Biochemist: The target is a 2Fe-2S family ferredoxin from Leptospira: MYYKKHVFVCDNVREEGERPSCGRAGSALLIAHMKKRLKELGLKDRIRIQRAGCLDRCELGPVQVSYPEGLWFSIKTEADAEAFIRNYIVSENLDSIADLLLTEEN

The starting minibinder is: NEHYERIAEILAKEGVDDADDLADMLTSHVMAGMKDGKSNTRAYYEMEKGLEIMEDILVRYYGISKKKAKEIVKEVKKIVEEYLASQ

Co-folded model of the target and the binder:
């Protein structure tokens, strides 16, 4: 793989009053936060955060999927985004952020 | 298109290294409002929402002063208004 981890973050926008959408739920701010943190940590060349279209879990949004693990997360706040960076990207302490993980039951 | 590229250029000149991402985000909002095609009222509403997000990102994540961020967003807004008027 070109990156150690590759994260696809839903940034789709739908009209107000329609089905929820990650872009309307604030994903752009969360993407900016994560990209800034990767830059500060010197990880932009090894870890990619990439805007994506709808990932079809909009009611749980903002949602993202990370490879190579294929793990899905719901990241709703800056604190969630920071916890994701610290405990998935920098360290492998997934137990500490289990409440951000989306499971097959979702 | 030329409007998208102009927006990204303005942002890049102000030191936004992810200028394309911000331009794409604003474009996504505007296009969501253009879906109907009968009136630009929805498109202008969505433009304002996207510009608010852009201003917030410029201040919070690029360290640009609130005054300067408003100036940047005002310049970007003119380009989007040109685009919408041409539709």
């Amino acid at each position: 793989m070109y990156y150690k981890k590759h994260v696809f973050v839903c940034d789709n926008v739908r009209e107000e009053g329609e089905r929820p959408s990650c872009g309307r739920a604030g994903s752009a701010l969360l993407i900016a936060h994560m990209k800034k943190r990767l830059k500060e940590l010197g990880l932009k060349d090894r870890i990619r955060i990439q805007r994506a279209g709808c990932l079809d879990r909009c009611e749980l949004g903002p949602v993202q999927v990370s490879y190579p693990e294929g793990l899905w997360f719901s990241i709703k706040t800056e604190a969630d985004a920071e916890a994701f960076i610290r405990n998935y990207i920098v360290s492998e302490n997934l137990d500490s952020i289990a409440d951000l993980l989306l499971t097959e039951e979702n | 298109n030329e409007h998208y590229e102009r927006i990204a250029e303005i942002l890049a000149k102000e030191g936004v290294d992810d200028a394309d991402d911000l331009a794409d985000m604003l474009t996504s909002h505007v296009m969501a409002g253009m879906k109907d095609g009968k009136s630009n009222t929805r498109a202008y509403y969505e433009m304002e929402k996207g510009l608010e997000i852009m201003e917030d990102i410029l201040v919070r994540y690029y360290g640009i002063s609130k005054k300067k961020a408003k100036e940047i967003v005002k310049e970007v807004k003119k380009i989007v208004e040109e685009y919408l008027a041409s539709q």

Structural biologist: All structures and binding effects here are computational predictions, with no experimental measurements behind them.

Biochemist: The first design is D21M. In binder helix 2, D21 forms a salt bridge with target K35 and rests against R51. What happens?

Structural biologist: It scores about level with the starting design, which remains the parent. Methionine gives up the bridge but touches target A28, A32 and R51, so added nonpolar contact may offset the lost charge pair.

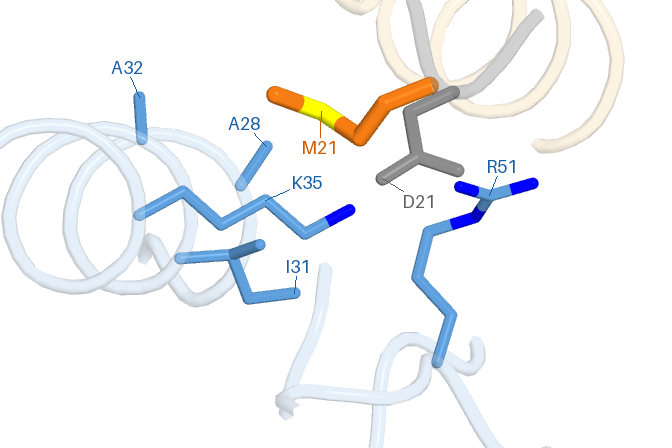
D21M beside target A28, A32, K35 and R51, with the old side chain gray, the new one orange and target residues blue. The close-ups each come from a single predicted structure, whose polar contacts are dashed; only those that persist from model to model count as bonds in the text.

Biochemist: What about D21W + H29Y? That replaces the same aspartate, plus a helix 2 histidine touching target V13.

Structural biologist: This is predicted to bind more tightly and becomes the parent. Tryptophan lies against target I31, A32, K35 and R51, while tyrosine keeps V13 and hydrogen-bonds to the G23 backbone. Binder S28 also gains a hydrogen bond to target R51. Either mutation could be responsible.

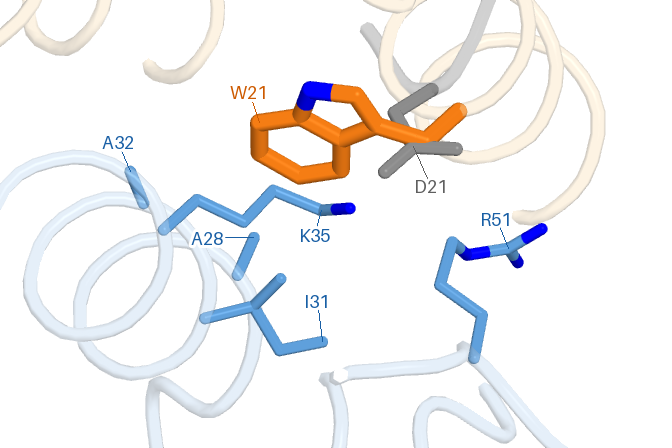
D21W near target I31, A32, K35 and R51.

Biochemist: And M25L + Y29F? In helix 2, M25 touches target A28, and Y29 has those V13 and G23 contacts.

Structural biologist: The pair scores below the parent. Target A28 and V13 stay covered, but phenylalanine has no hydroxyl to offer the G23 backbone. That is a plausible cost, though leucine may contribute.

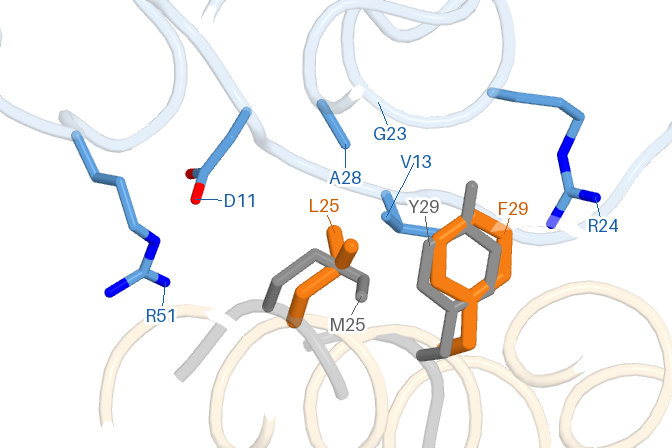
M25L + Y29F with target V13, G23 and A28.

Biochemist: M25I + E46I changes that methionine again, along with a helix 3 glutamate that forms a salt bridge with target R24.

Structural biologist: It falls far below the parent, with no reliable binding arrangement to inspect. Isoleucine cannot pair with arginine's charge, and its branching may also fit poorly at binder position 25.

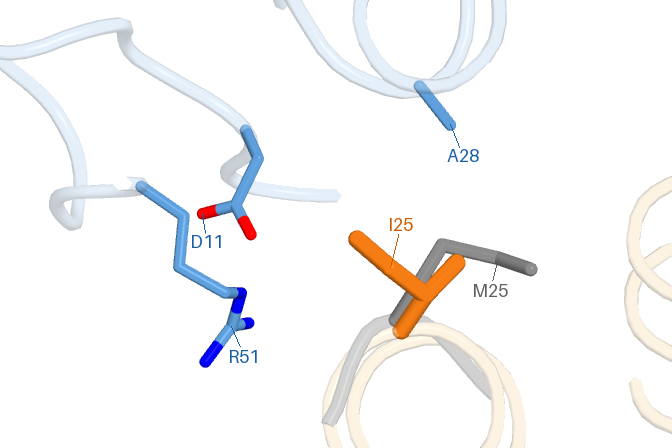
M25I near target D11, A28 and R51.

Biochemist: How does K49R + I57L fare? Both are in helix 3, where K49 grazes target E16 and I57 nestles against A28, L29 and A32.

Structural biologist: Predicted binding is weaker. Arginine finds no lasting partner, and leucine retains only target L29. Isoleucine's shape seems better matched to this nonpolar patch, although the mutations aren't separated.

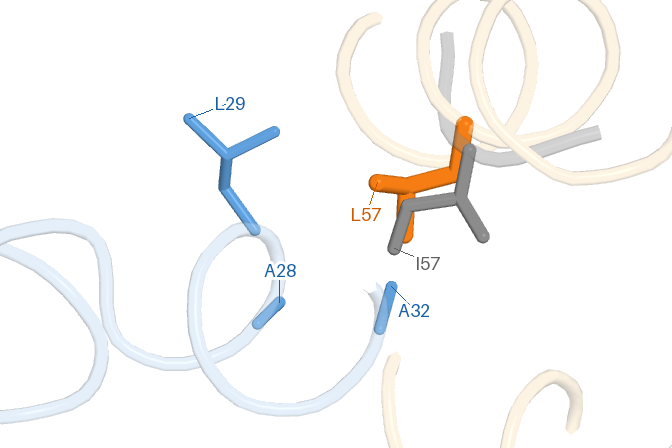
I57L beside target A28, L29 and A32.

Biochemist: Next is S28Q + Y61Q. S28 in helix 2 touches target V13 and hydrogen-bonds to R51. Y61 in helix 3 leans on target A32, H33 and K36.

Structural biologist: The design scores far below the parent, and its placement on the target is uncertain. Glutamine may crowd the serine's spot, or fail to replace the tyrosine's broad ring.

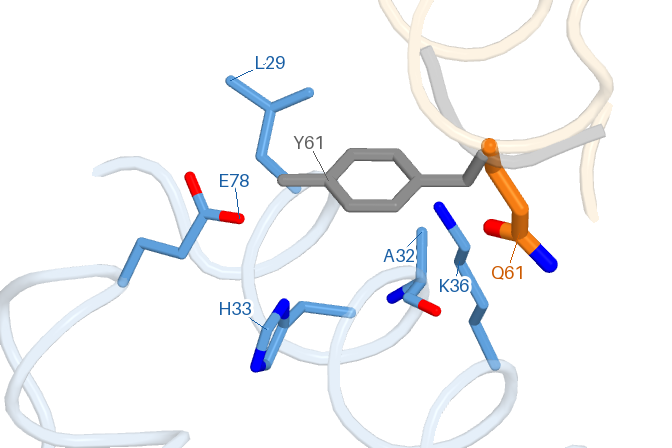
Y61Q near target A32, H33 and K36.

Biochemist: What of W21Q + D56V? The tryptophan covers target I31, A32, K35 and R51, while D56 in helix 3 just brushes target L29.

Structural biologist: It scores about the same, so the parent stays. Glutamine touches target Q50 and R51 and hydrogen-bonds to the R51 backbone. Valine settles against target L29, and binder D18 gains a salt bridge with target R48. Together these may compensate for the missing ring.

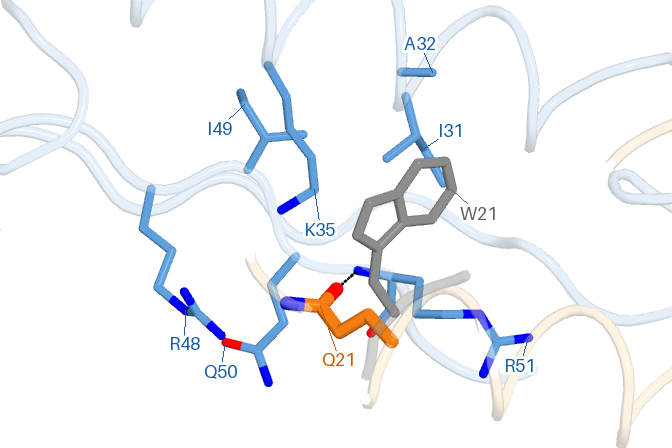
W21Q with target K35, R48, Q50 and R51.

Biochemist: Y29F + Y61Q alters two tyrosines, one at target V13 and G23, the other at A32, H33 and K36.

Structural biologist: Much weaker binding is predicted, with no dependable model of the complex. Both designs containing Y61Q drop sharply, suggesting that its ring matters, but each carries another mutation.

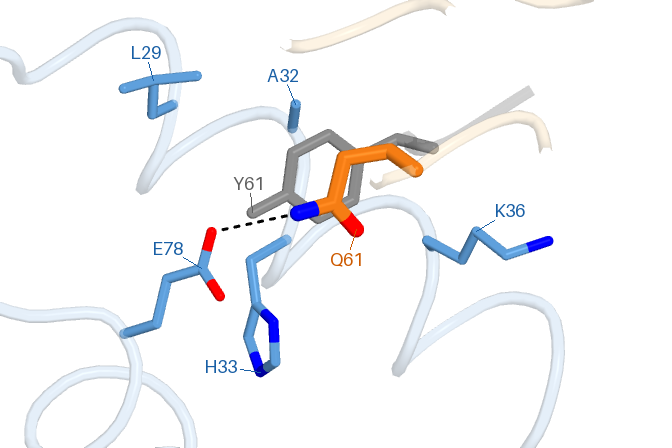
Y61Q alongside target L29, A32, H33 and K36.

Biochemist: And E46S + M54F? E46 pairs with target R24, whereas M54, also in helix 3, has no consistent target contact.

Structural biologist: This too scores far below the parent and yields no trustworthy arrangement. Serine removes the charge pair, while phenylalanine could disturb the binder's own packing.

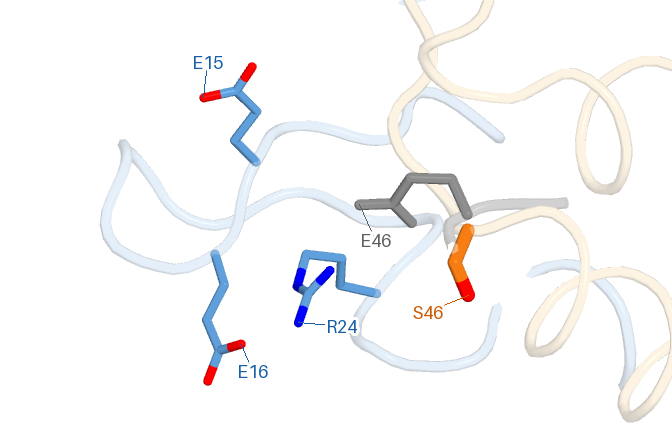
E46S near target E15, E16 and R24.

Biochemist: Then A32I + T41E. The binder's A32, in helix 2, touches target V13. T41 in helix 3 has no stable partner on the target.

Structural biologist: It scores above the parent and replaces it. Isoleucine reaches target R14 and E15 as well as V13, while glutamate makes no lasting contact. Fuller coverage of this target loop is the likelier explanation, though an indirect effect of T41E remains possible.

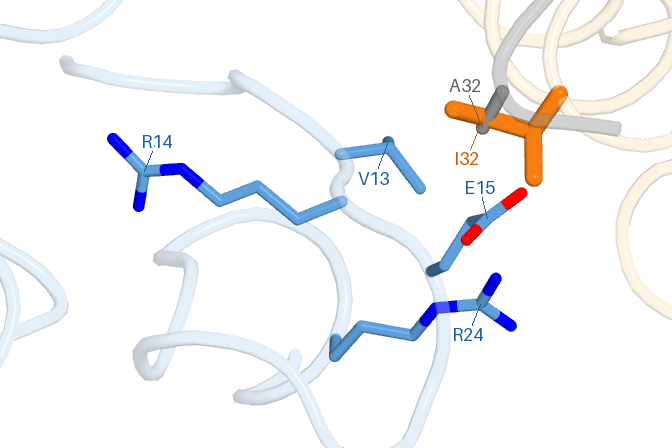
A32I beside target V13, R14 and E15.

Biochemist: What does W21D do alone, restoring aspartate where the ring meets target I31, A32, K35 and R51?

Structural biologist: The design is predicted to bind more weakly. Aspartate recovers the bridge to target K35 and still touches R51, but loses I31 and A32. Binder S28 also loses its hydrogen bond to target R51. The charge pair apparently offers less here than the broad ring.

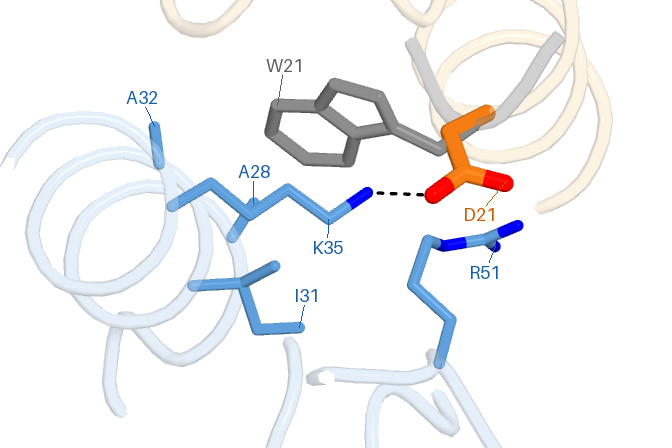
W21D with target I31, A32, K35 and R51.

Biochemist: E46R + I57L changes the partner of target R24 and the isoleucine against target A28, L29 and A32.

Structural biologist: It scores far below the parent, without a credible docked structure. Arginine would face another positive charge. All three designs replacing E46 drop steeply, which suggests its acid matters, although none changes it alone.

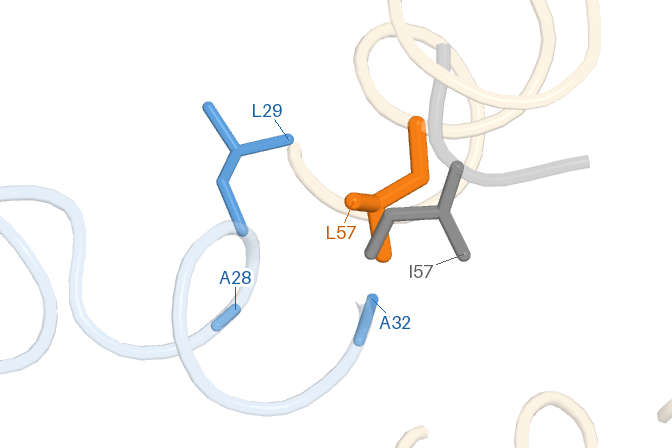
I57L near target A28, L29 and A32.

Biochemist: And K38T, at a binder loop lysine with no persistent target contact?

Structural biologist: Predicted binding is essentially unchanged, and the parent is kept. Threonine finds no steady partner either, consistent with a tolerant position.

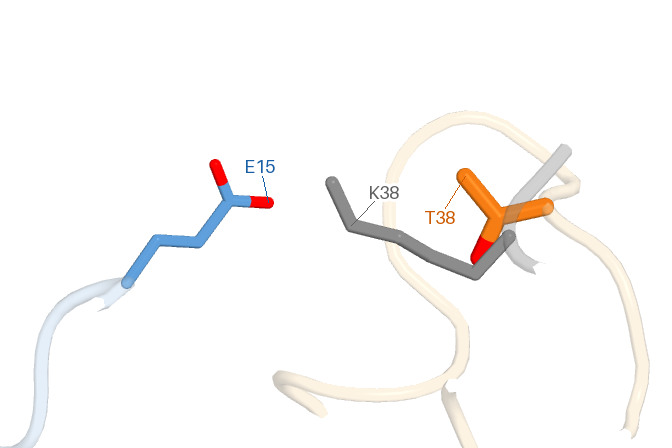
K38T near target E15.

Biochemist: How about D17E + I32A? D17, in a binder loop, forms salt bridges with target K39 and K44. I32 covers target V13, R14 and E15.

Structural biologist: That scores below the parent. Glutamate preserves both bridges, but alanine reaches only target V13. This points toward the smaller side chain at binder position 32, without clearing D17E.

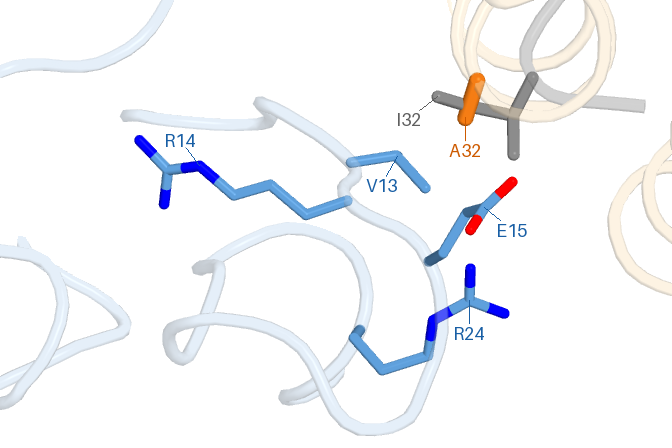
I32A beside target V13, R14 and E15.

Biochemist: A23V changes a helix 2 alanine that has no regular contact with the target. What follows?

Structural biologist: Tighter binding is predicted, making this the parent. Valine has no steady target contact either, though binder W21 gains target A28 and binder S28 gains target V13. The helix may sit differently, but the contacts don't establish why.

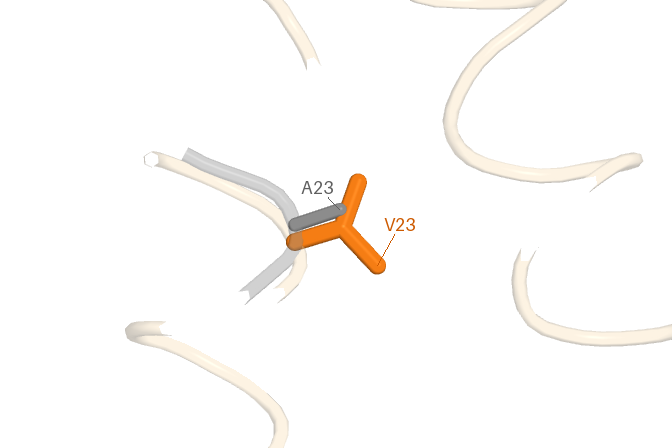
A23V, with no target residue close enough to be drawn.

Biochemist: And Y29I, replacing the tyrosine that touches target V13 and hydrogen-bonds to the G23 backbone?

Structural biologist: It scores far below the parent. Isoleucine only skims target V13 and cannot make that hydrogen bond, and binder S28 loses V13 too. Both the ring's reach and its hydroxyl probably matter.

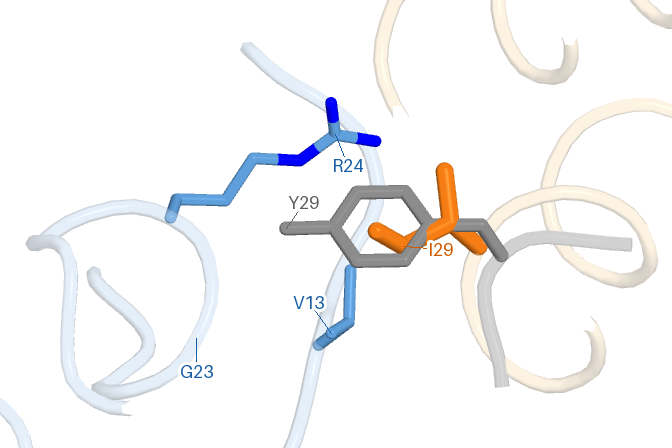
Y29I near target V13, G23 and R24.

Biochemist: Which design comes out best overall?

Structural biologist: The one carrying D21W + A23V + H29Y + A32I + T41E. It scores far above the start and has a confidently predicted interface: NEHYERIAEILAKEGVDDADWLVDMLTSYVMIGMKDGKSNERAYYEMEKGLEIMEDILVRYYGISKKKAKEIVKEVKKIVEEYLASQ

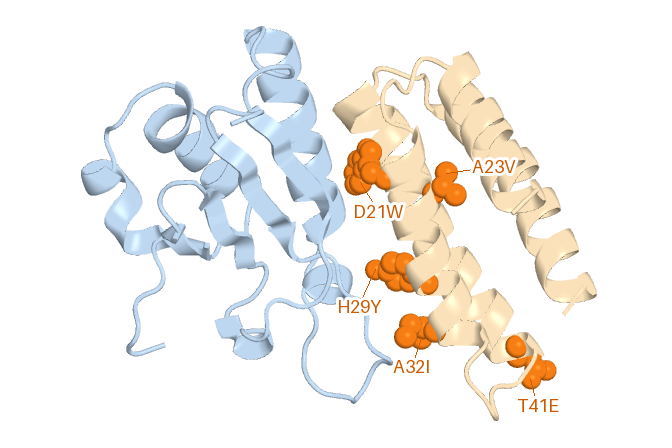
The final complex, with the target pale blue, the binder pale orange and side chains that differ from the start as orange spheres.

Biochemist: So what does this target want from a binder?

Structural biologist: The predictions favor broad side chains against its helix and neighboring loop. On the binder, that means tryptophan at 21 over target A28, I31, A32 and K35, although glutamine scores comparably when paired with D56V. Tyrosine at 29 suits target V13 and the G23 backbone, and isoleucine at 32 appears to suit V13 through E15. Binder I57 and Y61 cover the patch around target L29 and A32, while valine at 23 helps, apparently indirectly.

Polar partners complete the modelled interface. Binder D17 pairs with target K39 and K44, D18 with K35, E46 with R24, and R60 with E78, while binder S28 hydrogen-bonds to target R51.

The predictions argue most directly against aspartate at binder position 21 and isoleucine at 29. On the less certain evidence of paired mutations, they also disfavor removing the acid at 46, losing the ring at 61, leucine at 57, phenylalanine at 29 and alanine at 32.